# Fitting a minibinder to a phage connector protein

How do you get one protein to hold on to another where greasy side chains lie right beside charged ones? Covering hydrocarbon is generally favorable, but stripping water from a charge is costly unless something takes the water's place. That was the problem posed by our target, a phage gp6-like head-tail connector protein from Bacillales.

Here is the target: MDLELLKGFLRIDGSEDDEILAALITSAKNKMLRAGVPEPKDEGSKAQYDIAIMMQVKLEYDPLTGIEIDRLNKAITGTILQLREYGGERDSDIQSSKDIP

And here is the starting design, a minibinder of 88 residues: MLIAFIYPEKNEVIFKVGRERVTLPLEEALKAAESGVPARIILLSDSGRVEGESSATVRSEEDAIEALKALAEKLGSKALEKALKKLQ

Predicted starting complex, target first:
């Protein structure tokens, strides 16, 4: 979420891409909302959420191999599932993270 | 994935190619769409605020123009409409 945190994750030293990175963060947050994960308020869920955001930005920002893309997508999906189960309002709903119509 | 960041009032597009950025006039960027590479489109205000996005498979200049026209209409972006009208 924090731009400086993201730049550390991606190992970016300059500010030339700050606008693009901010745009990619916004895009990743919108994707999380569509997956049923709004931005959490508690520290634990917030940390996982921020990692999912950073992984999504990395998918789009870095030149990655197919293996790296697959690993990131799996990590993102797993994090989304945890965030929906842990912090969601759907404690006994029949919804699952993969059944979003 | 190829991402295009569009500044309609500046008539510019920024592409991310690996860790490099390539800035082109909008006309040049639309011609590059002939490669058929899937593109994600992010519309930016002059101040860099995200005003909208589209995830369209773009395979030609015409497809790119159509996708941008649809985005401009959805968002009510007069700046994007004007930028597209300056092109042929």
């Amino acid at each position: 979420m924090d731009l400086e945190l993201l730049k550390g994750f991606l190992r970016i030293d300059g500010s030339e891409d700050d606008e693009i990175l901010a745009a990619l963060i916004t895009s990743a947050k919108n994707k999380m909302l569509r997956a049923g994960v709004p931005e959490p308020k508690d520290e634990g869920s917030k940390a996982q959420y921020d990692i999912a955001i950073m992984m999504q930005v990395k998918l789009e920002y870095d030149p990655l191999t197919g293996i790296e893309i697959d690993r990131l997508n799996k990590a993102i999906t797993g994090t989304i599932l945890q965030l929906r189960e842990y912090g969601g309002e759907r404690d006994s709903d029949i919804q699952s993270s993969k059944d979003i119509p | 994935m190829l991402i295009a960041f569009i500044y309609p009032e500046k008539n510019e597009v920024i592409f991310k190619v690996g860790r490099e950025r390539v800035t082109l006039p909008l006309e040049e960027a639309l011609k590059a769409a002939e490669s058929g590479v899937p593109a994600r489109i992010i519309l930016l205000s002059d101040s860099g605020r995200v005003e909208g996005e589209s995830s369209a498979t773009v395979r030609s200049e015409e497809d790119a123009i159509e996708a941008l026209k649809a985005l401009a209409e959805k968002l009510g972006s007069k700046a994007l409409e004007k930028a597209l009208k300056k092109l042929q």

Every structure and binding outcome you will meet was predicted by computer, and none was measured. A script made each mutant from the best design so far, which I'll call the parent. Residues belong to the binder unless I assign them to the target.

## R19L

We begin in a loop, where R19 became leucine. The starting design had no reliable placement on the target, so I can't say what this arginine touched. In this binder, R19L reduced predicted binding.

The mutant could not be placed either. Perhaps the arginine offered something useful, but there were no contacts to tell us what, and the parent stayed as it was.

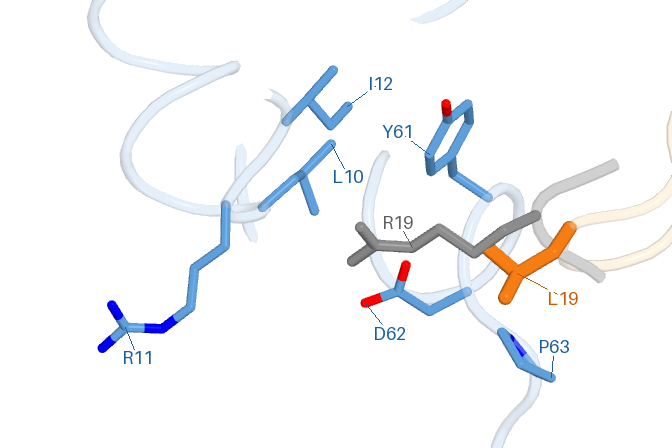
R19L near target L10, Y61 and D62, with the old side chain gray, the new one orange and target residues blue, as in all the close-ups. Only one of the repeated predictions is pictured each time, with dashes for its possible hydrogen bonds; the text follows the consensus of the predictions, so the two can differ.

## I6V+K16R

This mutant shortened I6 in the first strand and exchanged one positive side chain for another at position 16 in the second. Neither old residue had contacts we could assign. The I6V+K16R variant's predicted grip on the target was looser than before.

There was still no dependable model of the complex to explain why, or to single out either change. Both were dropped.

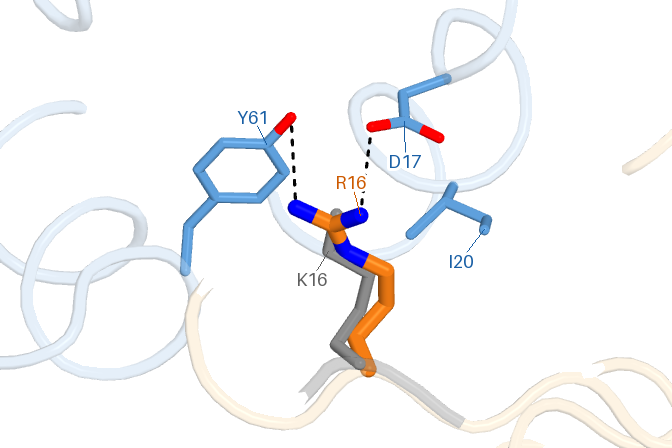
K16R with target D17, I20 and Y61.

## S45D

Here a loop serine, with no known partner on the target, became a negatively charged aspartate. The S45D variant was predicted to bind the target about equally well.

Its position on the target remained uncertain, and the starting design remained the parent.

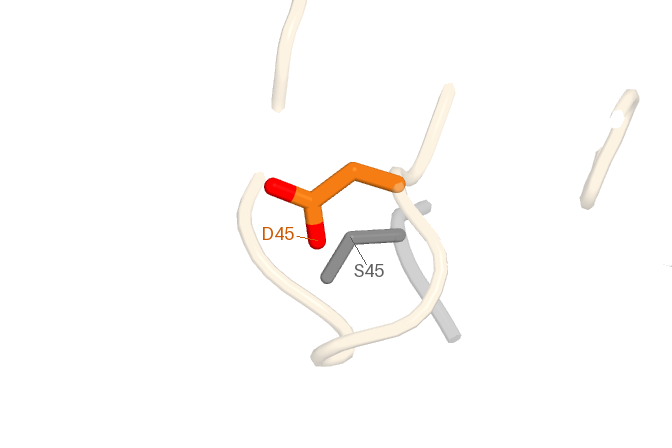
S45D, with no target residue near enough to draw.

## K16L+L87A

Now K16 lost its charge to become leucine, while L87 in the third helix shrank to alanine. Again, the parent offered no contacts to go on. Basically, K16L+L87A pushed predicted binding far upward, and this mutant became the parent.

A definite complex emerged, with L16 resting against target I20 and Y61 and with A87 making no lasting contact. I would infer that leucine suited this hydrophobic patch, where a lysine would have paid to bury its charge. But the two changes came together, so we can't give L16 sole credit.

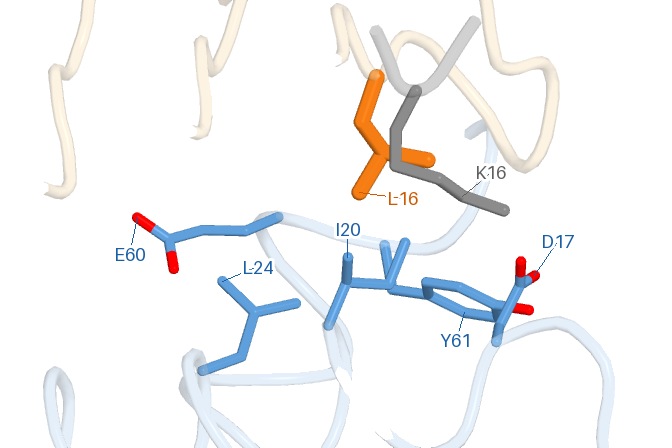
K16L among target D17, I20, L24, E60 and Y61.

## I3Y+Y7D+R19L

In the new parent, I3 lay against target E60 and Y7 hydrogen-bonded to target E19. R19 was busier: it hydrogen-bonded to the backbone of target L10, shared a backbone-to-backbone hydrogen bond with target Y61, leaned on target Y61 and D62, and formed a salt bridge with the latter. In this binder, I3Y+Y7D+R19L sharply reduced computed binding.

The complex lost its defined arrangement, and the mutant was discarded. Leucine could not have kept the salt bridge, and D7 may have repelled target E19, though the share of each change is unknown.

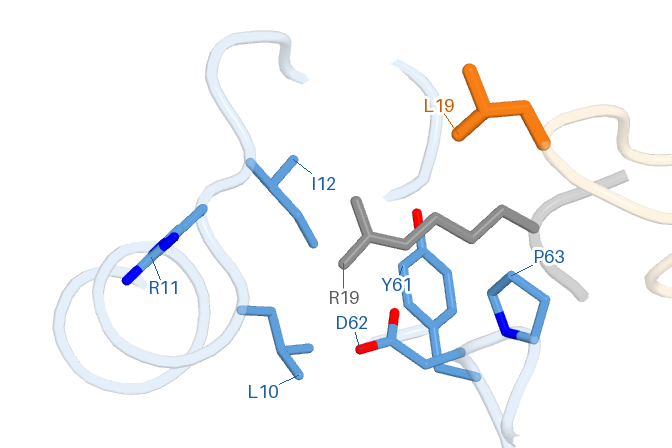
R19L, laid onto the earlier design's pose, near target L10, Y61 and D62.

## F5I+L16F+G48R

F5 had covered target I20, A23 and L24, and L16 had met target I20 and Y61, while the loop residue G48 had no consistent partner. This mutant removed a ring at 5, added one at 16 and put arginine at 48. The F5I+L16F+G48R variant's modelled grip was far looser than before.

No trustworthy complex remained, and the parent stood. Positions 5 and 16 were both still hydrophobic, so shape may have mattered, although losing a flexible glycine could also have strained the loop.

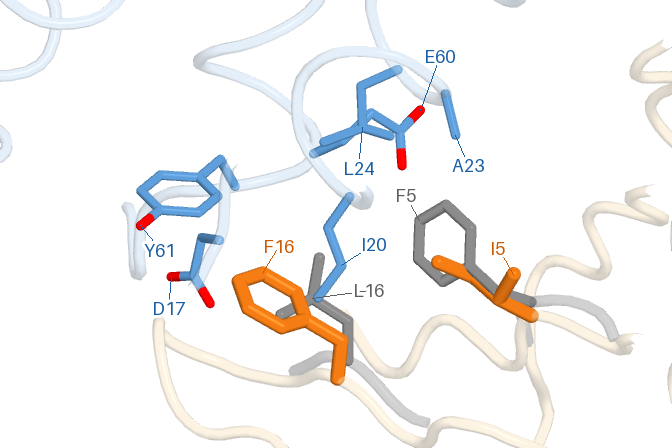
L16F and F5I with target I20, A23, L24 and Y61.

## G18D

The loop glycine G18, which only grazed target Y61, D62 and P63, became aspartate. The G18D variant bound the target about equally, according to the prediction.

D18 settled against target P63. Any benefit may have been offset by bringing an acid near target D62, and the change was not kept. Notice that an added contact need not improve a design.

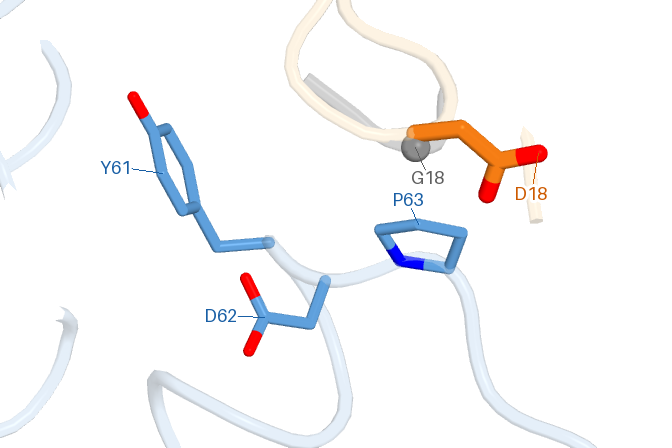
G18D beside target Y61, D62 and P63.

## M1P

At the start of the chain, M1 just brushed target E60, and it was replaced by proline. Basically, M1P left predicted binding where it was.

P1 did rest against target E60, but that small contact apparently added little to this parent, which kept its methionine.

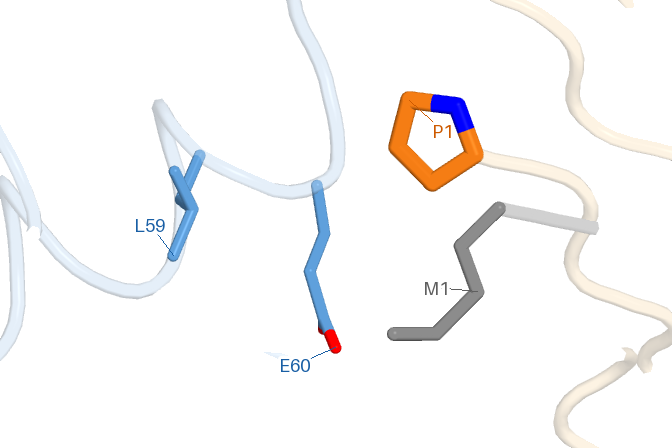
M1P beside target L59 and E60.

## R19D

This change reversed the charge of the arginine that reached the backbone of target L10, lay along target Y61 and paired with target D62. In this binder, R19D greatly reduced expected binding.

The mutant had no convincing placement and was set aside. Aspartate is short, cannot donate arginine's side-chain hydrogen bonds, and would probably repel target D62. Since neutral leucine had also fared worse on its own, the likely lesson is that arginine itself contributed.

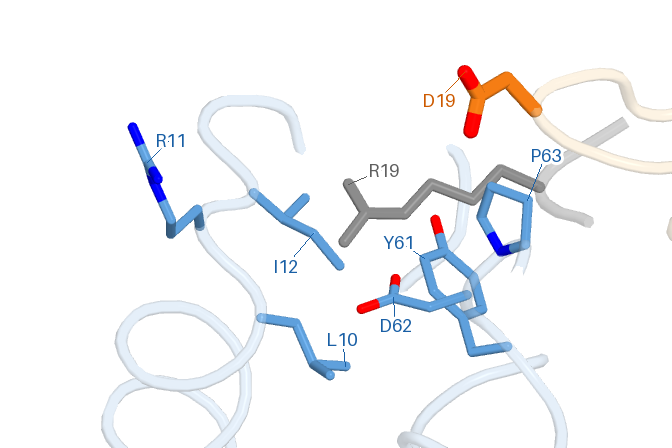
R19D with target L10, R11, Y61 and D62.

## R21W

In the third strand, R21 formed a salt bridge with target D17 and a hydrogen bond to the backbone of target E16. It became tryptophan. The R21W variant's predicted grip was much looser than before.

The binder no longer found a clear seat on the target, so R21 stayed. That acidic target loop presumably favored a flexible, positive partner over a bulky neutral ring.

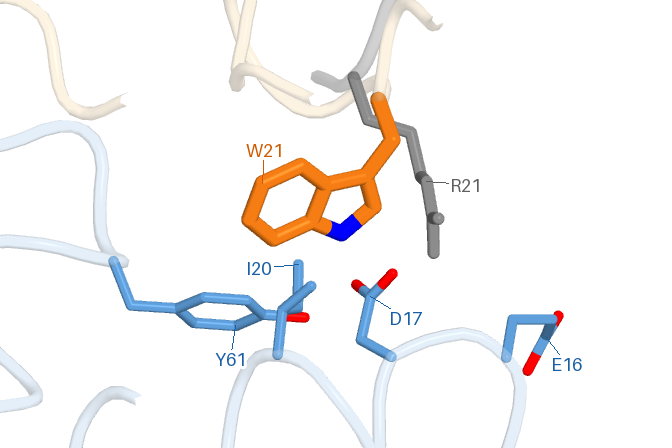
R21W, laid onto the earlier design's pose, with target E16, D17, I20 and Y61.

## I3E+F5V+Y7E

These changes ran along the first strand, where I3 met target E60, F5 covered target I20, A23 and L24, and Y7 hydrogen-bonded to target E19. The I3E+F5V+Y7E variant was predicted to bind the target far worse.

No contacts could be read with confidence, and the parent was retained. Two new glutamates would have faced target glutamates, and valine would have covered less of the hydrophobic patch. Any of these could have contributed.

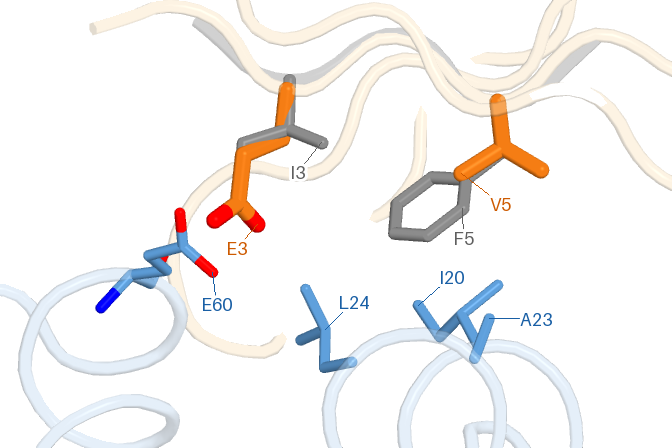
I3E and F5V, laid onto the earlier design's pose, with target I20, A23, L24 and E60.

## V58P

V58, a loop residue with no regular contact with the target, became proline. Basically, V58P pushed computed binding upward, giving us a new parent.

P58 made no regular contact either. Elsewhere, however, M1 now lay firmly against target E60, and E53 gained a hydrogen bond to target N30. Proline restricts the backbone, so it may have adjusted how the binder presented its surface.

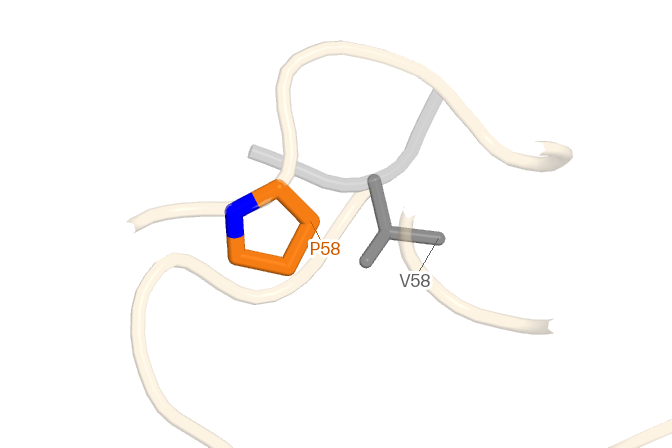
V58P, with no target residue within drawing distance.

## L44R

In the fourth strand, L44 made only glancing contact with target A23. It was changed to arginine. In this binder, L44R strongly reduced predicted binding.

The complex became ill-defined, and leucine stayed. I suspect that a long, charged side chain was hard to accommodate at the edge of the hydrophobic patch. A light contact doesn't mean that a position is free to vary.

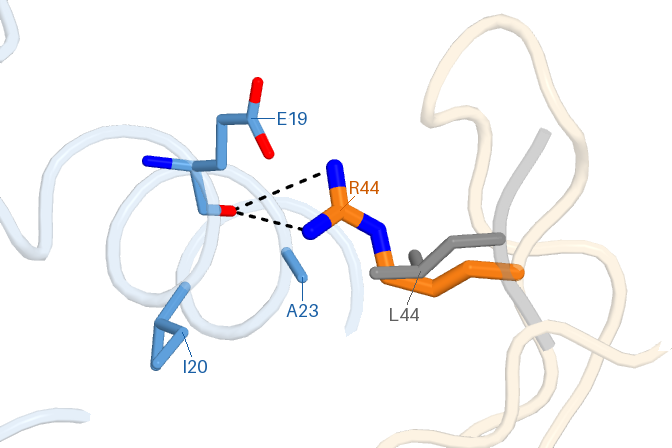
L44R near target E19, I20 and A23.

## M1P with P58 present

Proline was tried again at position 1, where methionine now rested against target E60. The M1P variant's modelled grip was tighter than before, and the change was carried forward.

P1 touched the same target residue, so the contacts don't explain the gain. The two parents differed only by V58P, which suggests that the value of one proline depended on the other.

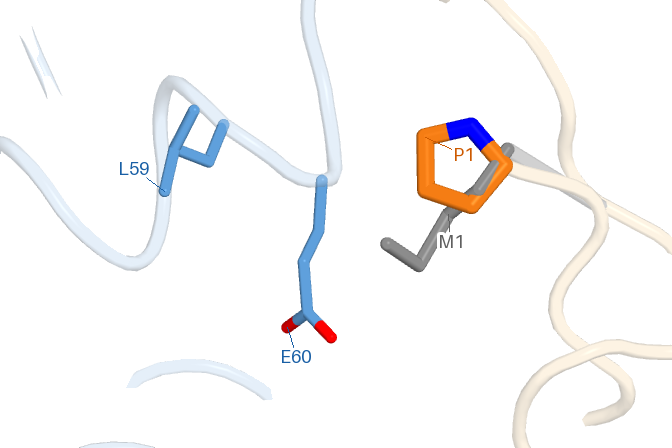
M1P with target L59 and E60.

## L16W+E53T

L16, lying against target I20 and Y61, grew to tryptophan. Meanwhile E53 in the fifth strand, which touched target S27 and hydrogen-bonded to both it and target N30, became threonine. The L16W+E53T variant was expected to bind the target much worse.

It had no reliable position on the target and was dropped. Tryptophan may have been too large, or threonine too short to reach its partners. Both aromatic replacements of L16 came with other changes, so a size limit there remains an inference.

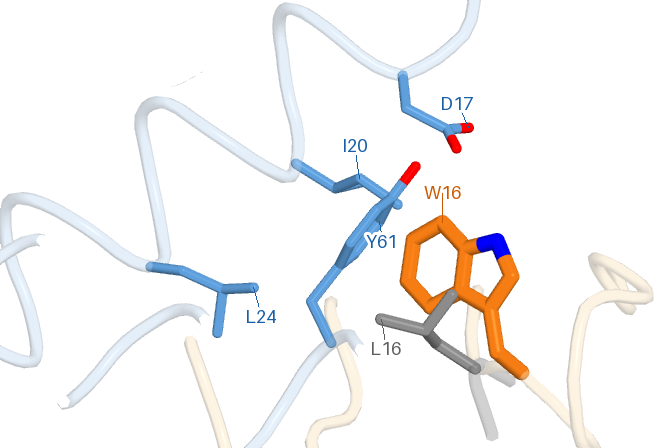
L16W, laid onto the earlier design's pose, with target D17, I20, L24 and Y61.

## S77D

Another loop serine, S77, had no persistent target contact and became aspartate. Basically, S77D pushed predicted binding downward.

D77 found no partner either, leaving the loss unexplained by contacts. An effect on the binder's own loop was possible, and serine was kept.

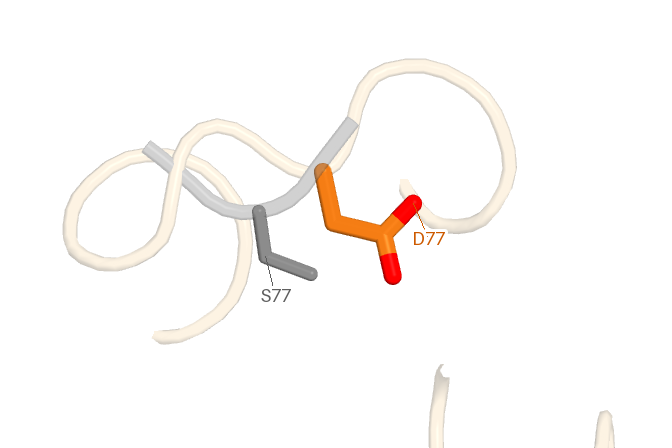
S77D, with no target residue close enough to show.

## V17R+R40E+K85R

R40, in the fourth strand, hydrogen-bonded to target S27 and formed a salt bridge with target E60. It became glutamate, while V17 and K85, neither in sustained contact with the target, became arginines. In this binder, V17R+R40E+K85R boosted predicted binding, and all three changes were kept.

E40 preserved the hydrogen bond to target S27 and paired with target K31, despite sitting near the like charge of target E60. R17 and R85 made no sustained contacts. The new salt bridge may have helped, but no mutant isolated it.

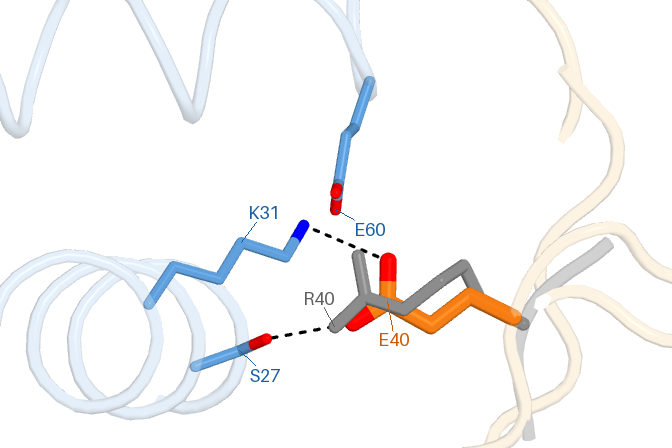
R40E with target S27, K31 and E60.

## M1P+K16L+V17R+R40E+V58P+K85R+L87A

That last mutant was the best design overall. It had a confidently modelled interface and was predicted to bind far better than the start.

Here is its sequence: PLIAFIYPEKNEVIFLRGRERVTLPLEEALKAAESGVPAEIILLSDSGRVEGESSATPRSEEDAIEALKALAEKLGSKALEKALRKAQ

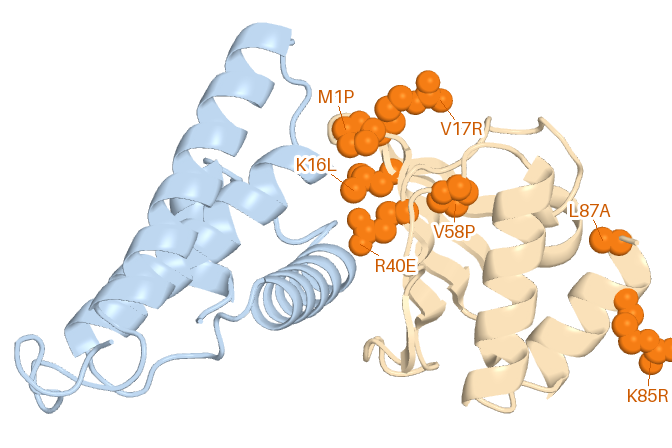
The whole final complex, with the target pale blue, the binder pale orange and side chains that differ from the start as orange spheres.

## What this target wants from a binder

So what should you take away? The predictions favored a hydrophobic center, with F5 on target I20, A23 and L24, and L16 on target I20 and Y61. L44 extended it over target A23, and V50 over target A23 and T26, while P1 and I3 lay against target E60.

Around that center, they favored long polar side chains. The clearest cases were two arginines: R19 for target D62 and the backbone of target L10, and R21 for target D17 and the backbone of target E16. Y7 hydrogen-bonded to target E19, and E53 to target S27 and N30. Position 40 found a salt bridge with either charge, using glutamate in the best design.

The predictions argued against replacing either of those arginines, or putting arginine at 44. More tentatively, because the changes came in groups, they argued against acids at 3 and 7, smaller side chains at 5 and aromatic rings at 16. They also favored proline at 58, away from the target, and favored proline at 1 only afterward, so a neutral change may deserve another try once the parent has changed.